# Side Chains Against a Basic, Aromatic Surface: A Minibinder for a Psq-Type Domain

The surface that the binder covers is rich in positive charge, with aromatic side chains set among the lysines and arginines. It belongs to an HTH psq-type domain-containing protein from the Chryseobacterium group. The binder is a 74-residue helical minibinder. Every structure and outcome below was computed, not measured, so experiments could disagree.

Target sequence: MSEFRYHPEIEGLKVNENGSEILLNDQKIEIKVRKNGKNPFRFIYFKGNQIGLARLILECWGGMPPEPKLTAKHKNGDHTNYHYQNLHWSGNGGNSRFPSKLTPENKREILQKIEEGKGDSEIAKEYGVTRNTIFNLRKKEKK

Starting binder sequence: SDADIFKYLLRRLKKLYNDGEETEYAGIDALDIIEDYSEEDYDFAKKAYKKYMSDDEKYEDFVNVLRDFYKKIR

This is the structural model for those sequences.
Amino acid sequence: MSEFRYHPEIEGLKVNENGSEILLNDQKIEIKVRKNGKNPFRFIYFKGNQIGLARLILECWGGMPPEPKLTAKHKNGDHTNYHYQNLHWSGNGGNSRFPSKLTPENKREILQKIEEGKGDSEIAKEYGVTRNTIFNLRKKEKK
Amino acid sequence: SDADIFKYLLRRLKKLYNDGEETEYAGIDALDIIEDYSEEDYDFAKKAYKKYMSDDEKYEDFVNVLRDFYKKIR
């Protein structure tokens, strides 16, 4: 009924502005609903992962999240209103009271520096973590 | 402490799930703590996480794995 916009990173995937229909290469994708909680959660399965409907709509209609670990949330208490204007990026989905010291990107950078021969103490200082954190990353890379 | 942080993350994961929110990053944050403790526990928990991400009905299995890890480190 309404306009569709393509996902900026998932080729061929598009969704209309209220998320009532998702198309992948012009074929309809089933929207799943979890109803076992306080509010229903709408999502799809894509390549072995679940992706929230609110996230897909925001990414198609508002672009990729501006920061890592942001989560798509409804602006008001109407969790049945998936129109993109009722959605926003929120930090409380991945942020914790005690946040992780290293991001996935930091871990990849550290592994590259390890491969380049940098010492654990030097890397630890650079990333504000303990030497033991780097040692554990190094131990896992040997496998 | 890591035990306190992990307890908070497990509680947050359950809240997100029950509130009808996405749980992906809360799950990743929990896995990151486990990874720093033990490669064996991380591999086990990551498998449970992947199963939950491909099948929402595996949520309780994943939570049980996280709870068992918490009992180990508390």
């Amino acid at each position: 009924m309404s306009e569709f916009r393509y996902h900026p990173e998932i080729e061929g995937l598009k969704v209309n502005e209220n998320g009532s229909e998702i198309l992948l290469n012009d074929q309809k994708i089933e929207i799943k609903v979890r109803k076992n909680g306080k509010n229903p959660f709408r999502f799809i399965y894509f390549k072995g992962n679940q992706i929230g409907l609110a996230r897909l709509i925001l990414e198609c209609w508002g672009g990729m999240p501006p920061e890592p670990k942001l989560t798509a949330k409804h602006k008001n208490g109407d969790h049945t209103n998936y129109h993109y204007q009722n959605l926003h990026w929120s930090g409380n989905g991945g942020n914790s009271r005690f946040p992780s010291k290293l991001t996935p990107e930091n871990k990849r950078e550290i592994l590259q520096k390890i491969e380049e021969g940098k010492g654990d103490s030097e890397i630890a200082k650079e990333y504000g973590v303990t030497r033991n954190t780097i040692f554990n990353l190094r131990k896992k890379e040997k496998k | 402490s890591d035990a306190d942080i992990f307890k908070y993350l497990l509680r947050r994961l359950k809240k997100l799930y029950n509130d009808g929110e996405e749980t992906e990053y809360a799950g990743i944050d929990a896995l990151d703590i486990i990874e720093d403790y033990s490669e064996e526990d991380y591999d086990f928990a990551k498998k449970a996480y992947k199963k939950y991400m491909s099948d929402d009905e595996k949520y309780e299995d994943f939570v049980n794995v996280l709870r068992d890890f918490y009992k180990k480190i508390r």

On the target, the strands supplied Arg34, Phe41, Phe43, Arg55 and Lys73, while loops added Lys38, Lys69, Asn92 and Phe98. In the starting model, the binder's Glu22 paired with Arg55, its Asp29 with Lys69 and its Asp56 with Arg34. Its Tyr17 lay against Arg34. Each variant below carried one mutation and was compared with the running best, which at first was the starting design.

## 1. Glutamine in place of Glu39

Glu39 sat at the start of the binder's third helix, only grazing the target's Lys140 and Lys143. The mutation removed its negative charge but kept its size.

Swapping in glutamine was predicted to leave the binder an equally good binder of the target, and the running best stood. Gln39 had no lasting contact with the target. The original contact was probably too slight for its charge to matter much.

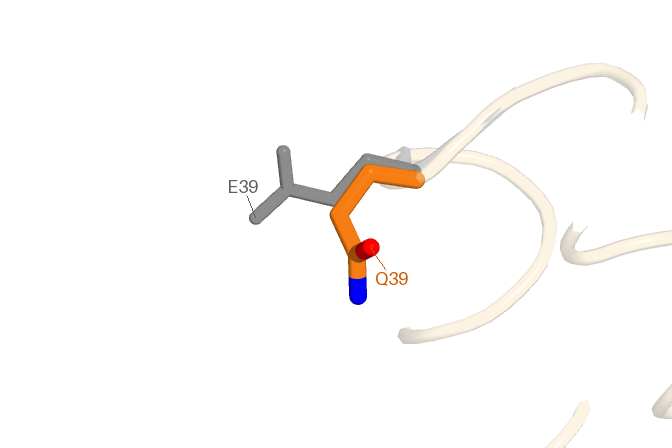
Close-up of glutamine in place of Glu39, the old binder laid onto the new pose, with the old side chain gray and the new one orange; no target residue (blue in these views) is close enough to be drawn. Each close-up shows one of several predicted models, with close polar atoms joined by dashes; some don't hold up in repeat predictions, and the text doesn't count them.

## 2. Phenylalanine in place of Tyr8

Tyr8, on the first helix, had no steady contact with the target. The mutation kept the aromatic ring and removed the hydroxyl.

Predicted affinity for the Phe8 variant stayed the same, so Tyr8 was retained. In the model, Phe8 rested against the target's Phe98, a natural pairing of two aromatic rings. The hydroxyl was apparently dispensable, though the new contact brought no predicted gain.

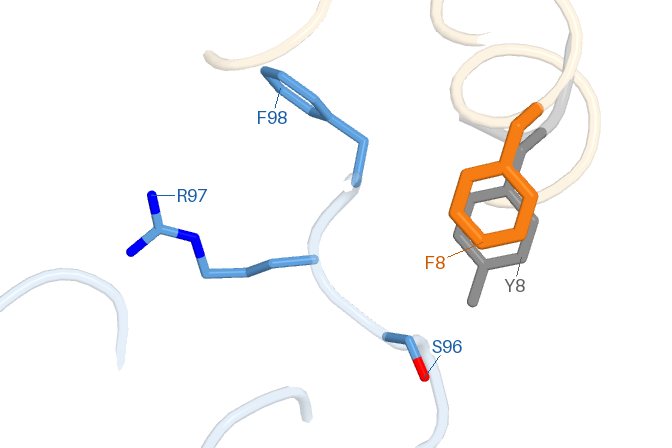
Close-up of phenylalanine in place of Tyr8, with the target's Ser96, Arg97 and Phe98.

## 3. Asparagine in place of Asp19

Asp19 closed the first helix, where its backbone, not its side chain, hydrogen-bonded to the target's Asn39. Asparagine is close in size and still polar, but uncharged.

Logged: asparagine in place of Asp19. Predicted affinity for the target: maintained. The running best did not change. Asn19 made the same backbone hydrogen bond, which probably explains why losing the charge cost so little.

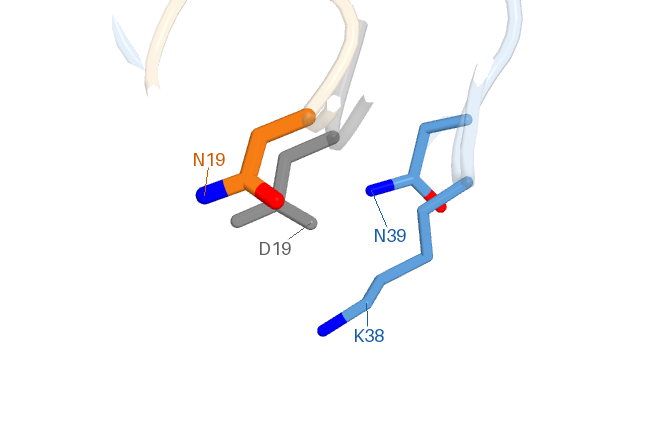
Close-up of asparagine in place of Asp19, with the target's Lys38 and Asn39.

## 4. Lysine in place of Glu35

Glu35 lay on the second helix, and its backbone hydrogen-bonded to the target's Lys140. The mutation reversed the side chain's charge.

The modelled interaction of the Lys35 variant kept the strength of the running best, and Glu35 stayed. The hydrogen bond to Lys140 disappeared, and Lys35 found no steady partner. That contact was probably peripheral, since neither its loss nor the reversed charge changed the prediction.

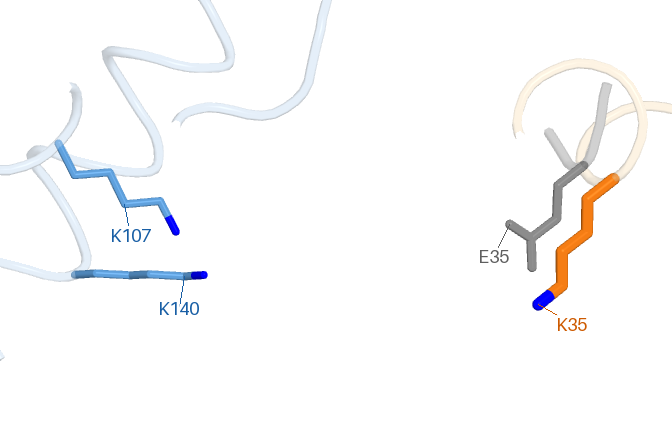
Close-up of lysine in place of Glu35, with the target's Lys107 and Lys140.

## 5. Aspartate in place of Glu21

Glu21 sat in the loop after the first helix, against the target's Lys73. Aspartate has the same charge on a shorter side chain.

The predicted effect of the mutation on binding was neutral, and Glu21 remained in the running best. Asp21 formed a salt bridge with Lys73. The likely reason for the even result is that an acid still faced a lysine, despite the shorter reach.

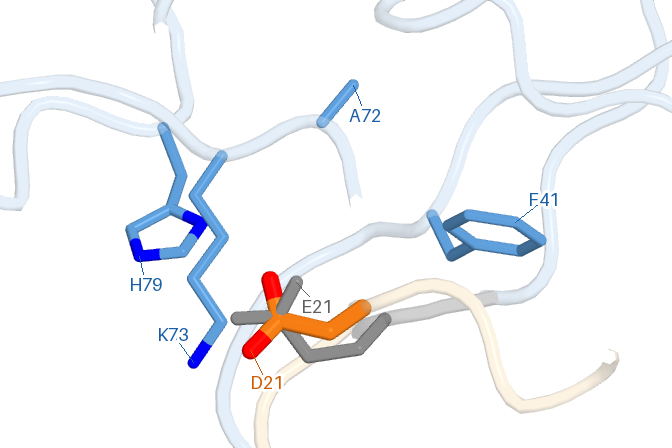
Close-up of aspartate in place of Glu21, with the target's Phe41, Ala72, Lys73 and His79.

## 6. Aspartate in place of Glu39

This variant returned to Glu39, with its faint contacts to the target's Lys140 and Lys143. Here the charge was kept and the side chain shortened.

Swapping in aspartate was predicted to leave the binder an equally good binder of the target; the running best was unchanged. Asp39 had no steady target contact. Like Gln39, it suggested that this position lay too far out to have much influence.

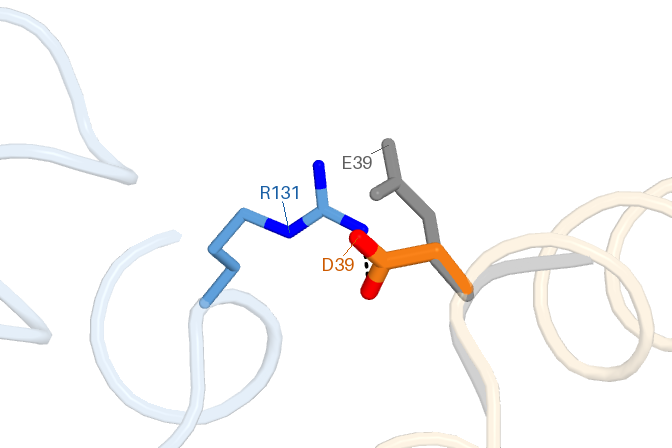
Close-up of aspartate in place of Glu39, the old binder laid onto the new pose, with the target's Arg131.

## 7. Valine in place of Tyr25

Tyr25, near the start of the second helix, rested on the target's Lys69. The mutation replaced a large aromatic side chain with a small, nonpolar one.

Predicted affinity for the Val25 variant went up, and valine 25 was carried forward in the new running best. Val25 still lay against Lys69, while the backbone hydrogen bond from the binder's Tyr52 to the target's Gln50 was lost. These contacts do not explain the gain; a smaller side chain may simply have fitted better here.

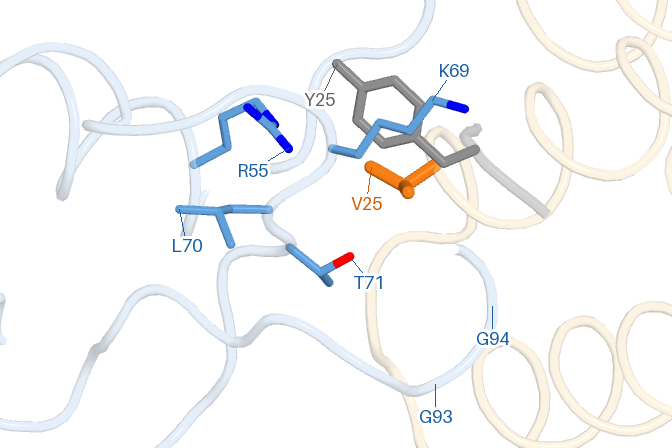
Close-up of valine in place of Tyr25, with the target's Arg55, Lys69, Leu70, Thr71, Gly93 and Gly94.

## 8. Tyrosine in place of Asp55

Asp55 sat in the loop after the third helix and made only light contact with the target's Tyr45. Tyrosine brought far more bulk and no negative charge.

Logged: tyrosine in place of Asp55. Predicted affinity for the target: much worsened. The mutation was dropped. Tyr55 touched Tyr45 just as lightly, but the binder shifted. Backbone hydrogen bonds from its Tyr17 to Arg34 and from its Asp56 to Tyr45 were lost. The added bulk probably disturbed this closely placed loop.

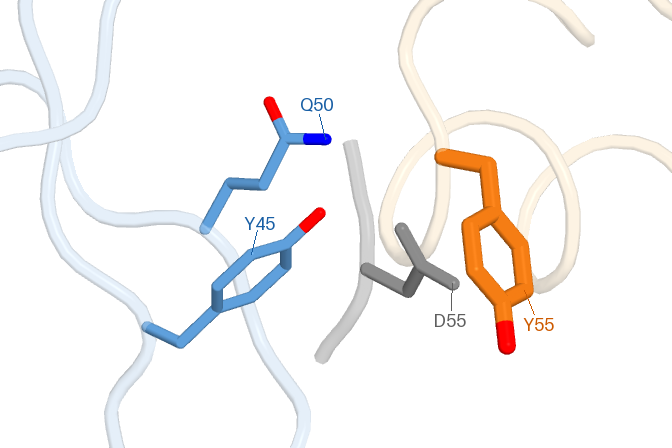
Close-up of tyrosine in place of Asp55, with the target's Tyr45 and Gln50.

## 9. Lysine in place of Arg12

Arg12, midway along the first helix, was close to the target's Lys73, a neighbour of like charge. Lysine kept the positive charge in a different shape.

The modelled interaction of the Lys12 variant kept the strength of the running best, which retained Arg12. The Lys12 side chain hydrogen-bonded to the backbone of the target's Asn92. Either long, positively charged side chain could apparently serve here, even with Lys73 nearby.

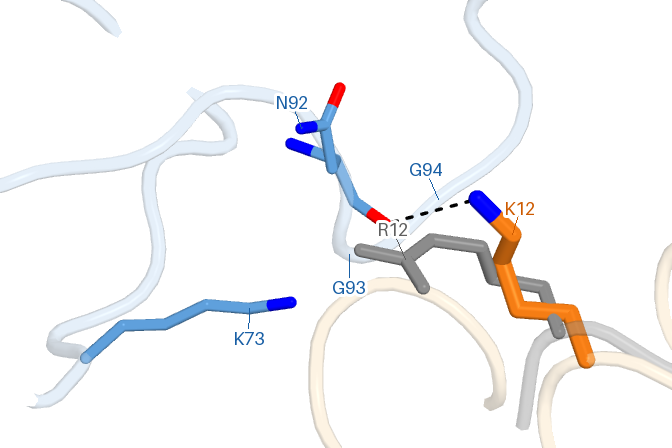
Close-up of lysine in place of Arg12, with the target's Lys73, Asn92, Gly93 and Gly94.

## 10. Leucine in place of Glu22

Glu22, in the loop before the second helix, formed a salt bridge with the target's Arg55. Its side chain also hydrogen-bonded to the backbone of Ala72 and lay against Phe41 and Thr71. Leucine is of similar size but nonpolar.

The predicted effect on binding was strongly negative, and Glu22 was kept. Leu22 touched Phe41 and Gln50, but the salt bridge and the hydrogen bond were gone. The pose shifted, and the salt bridge between the binder's Asp29 and Lys69 was lost as well. Leucine could not replace the charge that had faced Arg55, which is the likeliest reason.

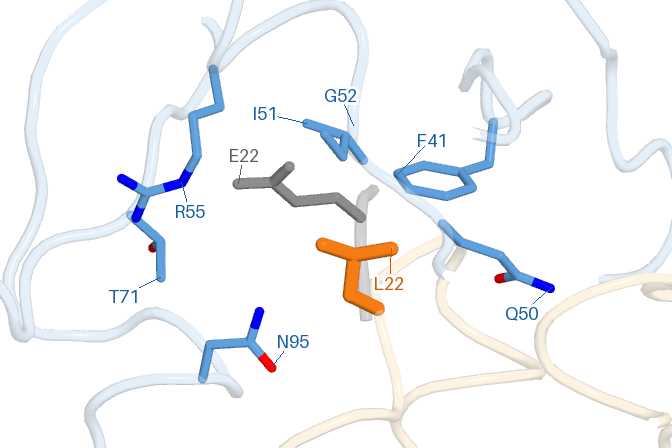
Close-up of leucine in place of Glu22, with the target's Phe41, Gln50, Ile51, Gly52, Arg55, Thr71 and Asn95.

## 11. Phenylalanine in place of Arg12

This variant returned to Arg12, beside the target's Lys73. Phenylalanine exchanged a charged side chain for a nonpolar ring.

Swapping in phenylalanine was predicted to leave the binder a much weaker binder of the target, so Arg12 stayed. The model gave no trustworthy placement, leaving no contacts to interpret. Since lysine had been tolerated here, the loss of a polar, positively charged side chain was a plausible cause.

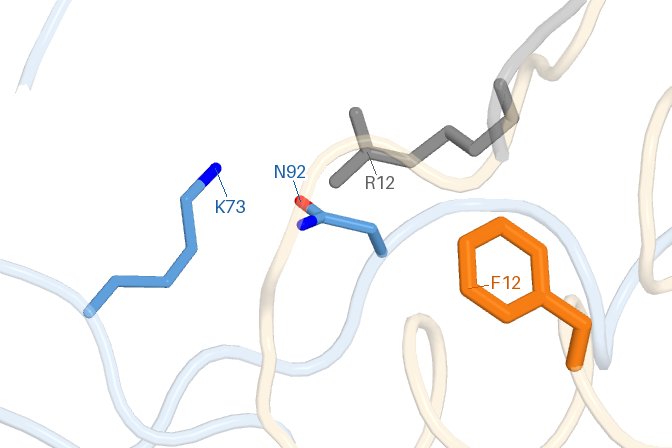
Close-up of phenylalanine in place of Arg12, the variant laid onto the earlier design's pose, with the target's Lys73 and Asn92.

## 12. Serine in place of Glu22

Glu22 was again the position, with its salt bridge to the target's Arg55 and its hydrogen bond to the backbone of Ala72. Serine is polar, but short and uncharged.

Predicted affinity for the Ser22 variant went down, and the running best held. Ser22 kept only its contact with Phe41, and the pose shifted. As with leucine, the missing acid probably mattered: serine's polarity did not make up for it.

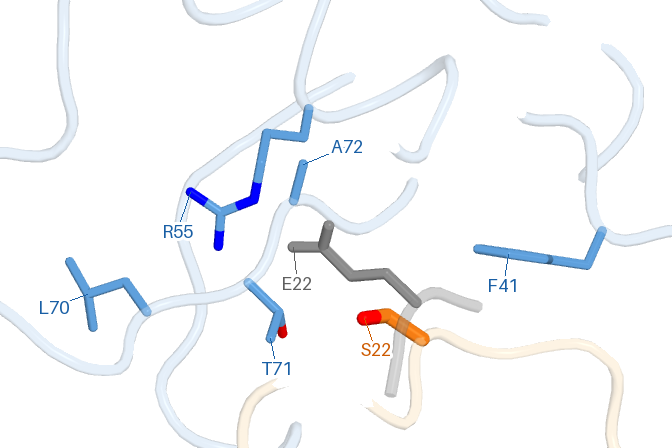
Close-up of serine in place of Glu22, with the target's Phe41, Arg55, Leu70, Thr71 and Ala72.

## 13. Serine in place of Asp29

Asp29, on the second helix, formed a salt bridge with the target's Lys69. Serine removed the charge.

Logged: serine in place of Asp29. Predicted affinity for the target: much worsened. Asp29 was retained. The binder could no longer be placed reliably, so no new contacts could be read. Losing the negative charge opposite Lys69 was the likely reason.

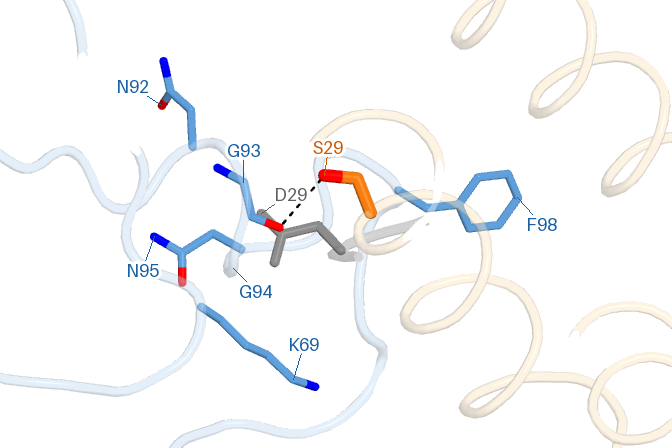
Close-up of serine in place of Asp29, with the target's Lys69, Asn92, Gly93, Gly94, Asn95 and Phe98.

## 14. Serine in place of Tyr37

Tyr37 sat at the end of the second helix, with no steady contact to the target. Serine replaced its large aromatic side chain with a small polar one.

The modelled interaction of the Ser37 variant lost a great deal of strength against the running best, which kept Tyr37. No dependable pose emerged. Target contacts could not explain the result; the lost ring may have helped the binder hold its own shape.

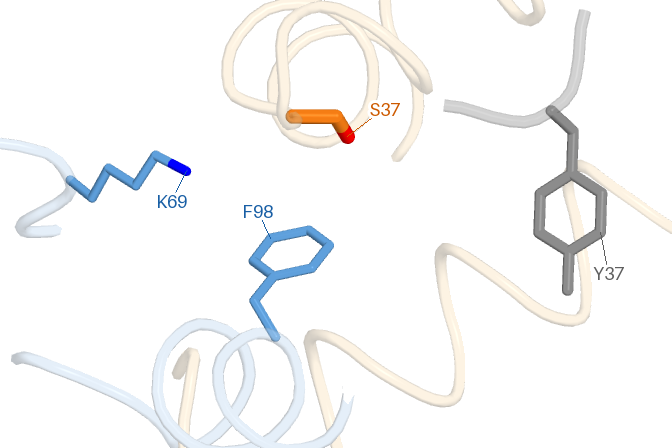
Close-up of serine in place of Tyr37, the variant laid onto the earlier design's pose, with the target's Lys69 and Phe98.

## 15. Serine in place of Tyr52

Tyr52, near the end of the third helix, lightly touched the target's Arg34 and Gln50. The mutation again removed an aromatic ring.

The predicted effect on binding was negative, and Tyr52 stayed. Ser52 had no steady target contact, and the pose shifted. The backbone hydrogen bonding between the binder's Met53 and Gln50 was lost, as was the contact between its Asp56 and Phe43. Tyr52's bulk probably helped to position this end of the binder.

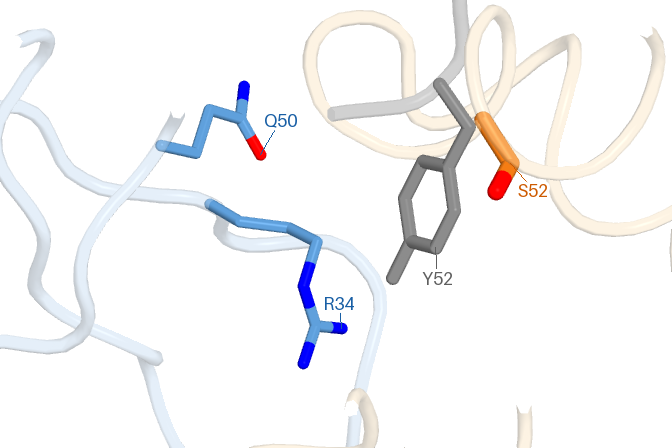
Close-up of serine in place of Tyr52, with the target's Arg34 and Gln50.

## 16. Lysine in place of Leu9

Leu9, on the first helix, had no steady contact with the target. Lysine put a positive charge where a nonpolar side chain had been.

Swapping in lysine was predicted to leave the binder a much weaker binder of the target, and Leu9 was kept. The model did not settle on a reliable pose. A charge was probably unwelcome in these surroundings, although no target contact showed why.

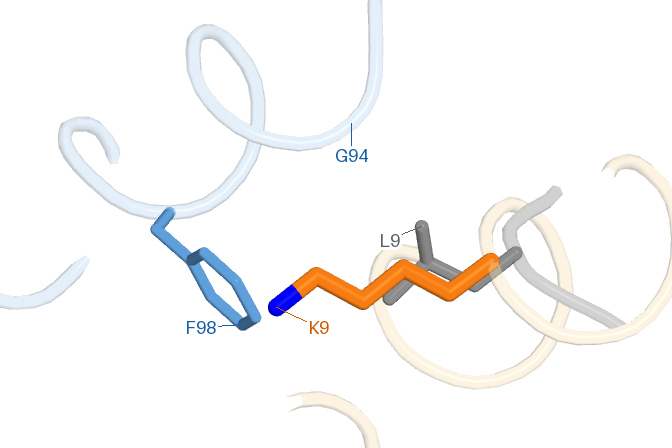
Close-up of lysine in place of Leu9, the variant laid onto the earlier design's pose, with the target's Gly94 and Phe98.

## 17. Tyrosine in place of Leu9

Leu9 was tested again, still without a steady target contact. Tyrosine added an aromatic ring and a hydroxyl, but no charge.

Predicted affinity for the Tyr9 variant went up, and tyrosine 9 joined valine 25 in the new running best. Tyr9 brushed the target's Asn95 and Arg97. Elsewhere, the binder's Leu16 came to rest on Lys73, and the Glu21 side chain hydrogen-bonded to the backbone of His74. A large, uncharged ring seemed to suit this position, though its own light contacts hardly accounted for the gain.

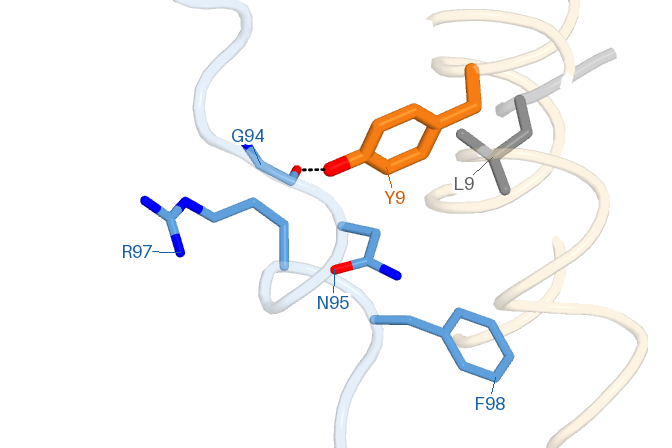
Close-up of tyrosine in place of Leu9, with the target's Gly94, Asn95, Arg97 and Phe98.

## 18. Leucine in place of Asp19

Asp19 still hydrogen-bonded through its backbone to the target's Asn39. Leucine replaced its polar side chain with a nonpolar one.

Logged: leucine in place of Asp19. Predicted affinity for the target: much worsened. Asp19 remained. No credible pose was found. Asparagine had been tolerated here, so polarity probably mattered more than charge.

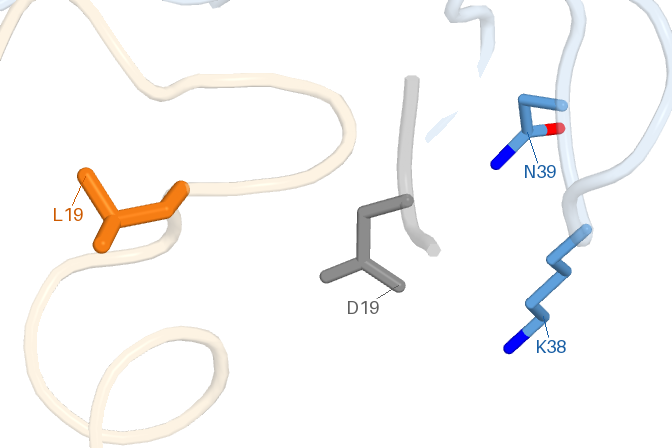
Close-up of leucine in place of Asp19, the variant laid onto the earlier design's pose, with the target's Lys38 and Asn39.

## 19. Histidine in place of Ser54

Ser54, at the end of the third helix, lightly touched the target's Tyr45 and Gly48. Histidine was larger and offered a polar ring.

The modelled interaction of the His54 variant kept the strength of the running best, and Ser54 was retained. The His54 side chain hydrogen-bonded to the backbone of Gly48 and lay against that residue. The added contacts brought no predicted gain, perhaps because this edge contributed little.

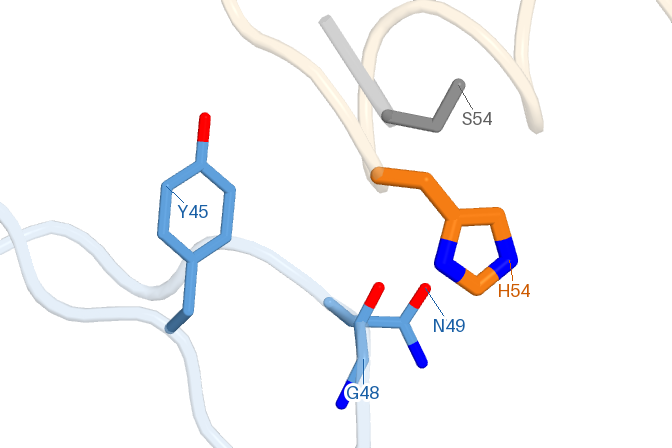
Close-up of histidine in place of Ser54, with the target's Tyr45, Gly48 and Asn49.

## The best design

The best design overall was the Tyr9 variant, which also carried valine 25. It was predicted to bind far better than the starting design, with a confidently modelled interface.

Final binder sequence: SDADIFKYYLRRLKKLYNDGEETEVAGIDALDIIEDYSEEDYDFAKKAYKKYMSDDEKYEDFVNVLRDFYKKIR

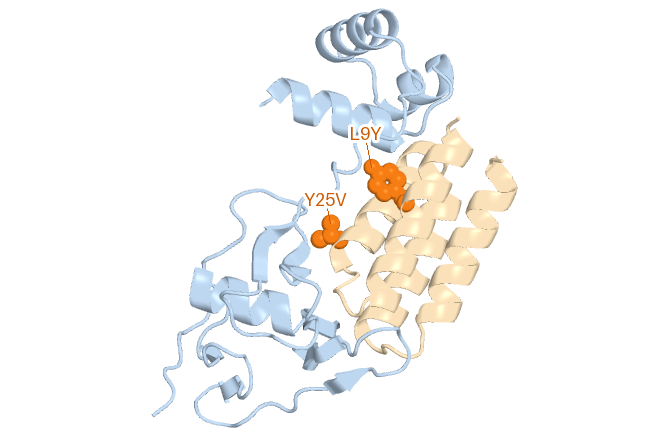
The whole final complex, target pale blue and binder pale orange, with the side chains that differ from the start as orange spheres.

## What this target wants from a binder

The predictions favored acids facing the target's basic residues. Glu22 was the clearest case: it met Arg55 and the backbone of Ala72, and both leucine and serine were predicted to weaken binding there. Asp29 opposite Lys69 also needed its charge, judging by the one replacement tested. At position 21, either acid served beside Lys73. In the final model, Asp56 paired with Arg34, and Glu24 and Asp32 formed further salt bridges, but none of these three was tested by mutation.

The first helix needed more varied chemistry. Position 12, near Asn92, accepted arginine or lysine but not phenylalanine. Position 19, near Asn39, accepted aspartate or asparagine but not leucine. Position 9 favored tyrosine over leucine and tolerated lysine badly.

On the second helix, a small nonpolar valine at position 25 was predicted to sit better against Lys69 than tyrosine did. Aromatic side chains at positions 37 and 52 were worth keeping. In the final model, Tyr37 lay against Phe98, alongside Ile5 and Ile33.

The predictions advised against removing the acids that face Arg55 and Lys69, placing nonpolar side chains at positions 12 or 19, and putting tyrosine in the loop at position 55. Positions 8, 35, 39 and 54 tolerated the changes tested, so they offered freedom but little predicted gain.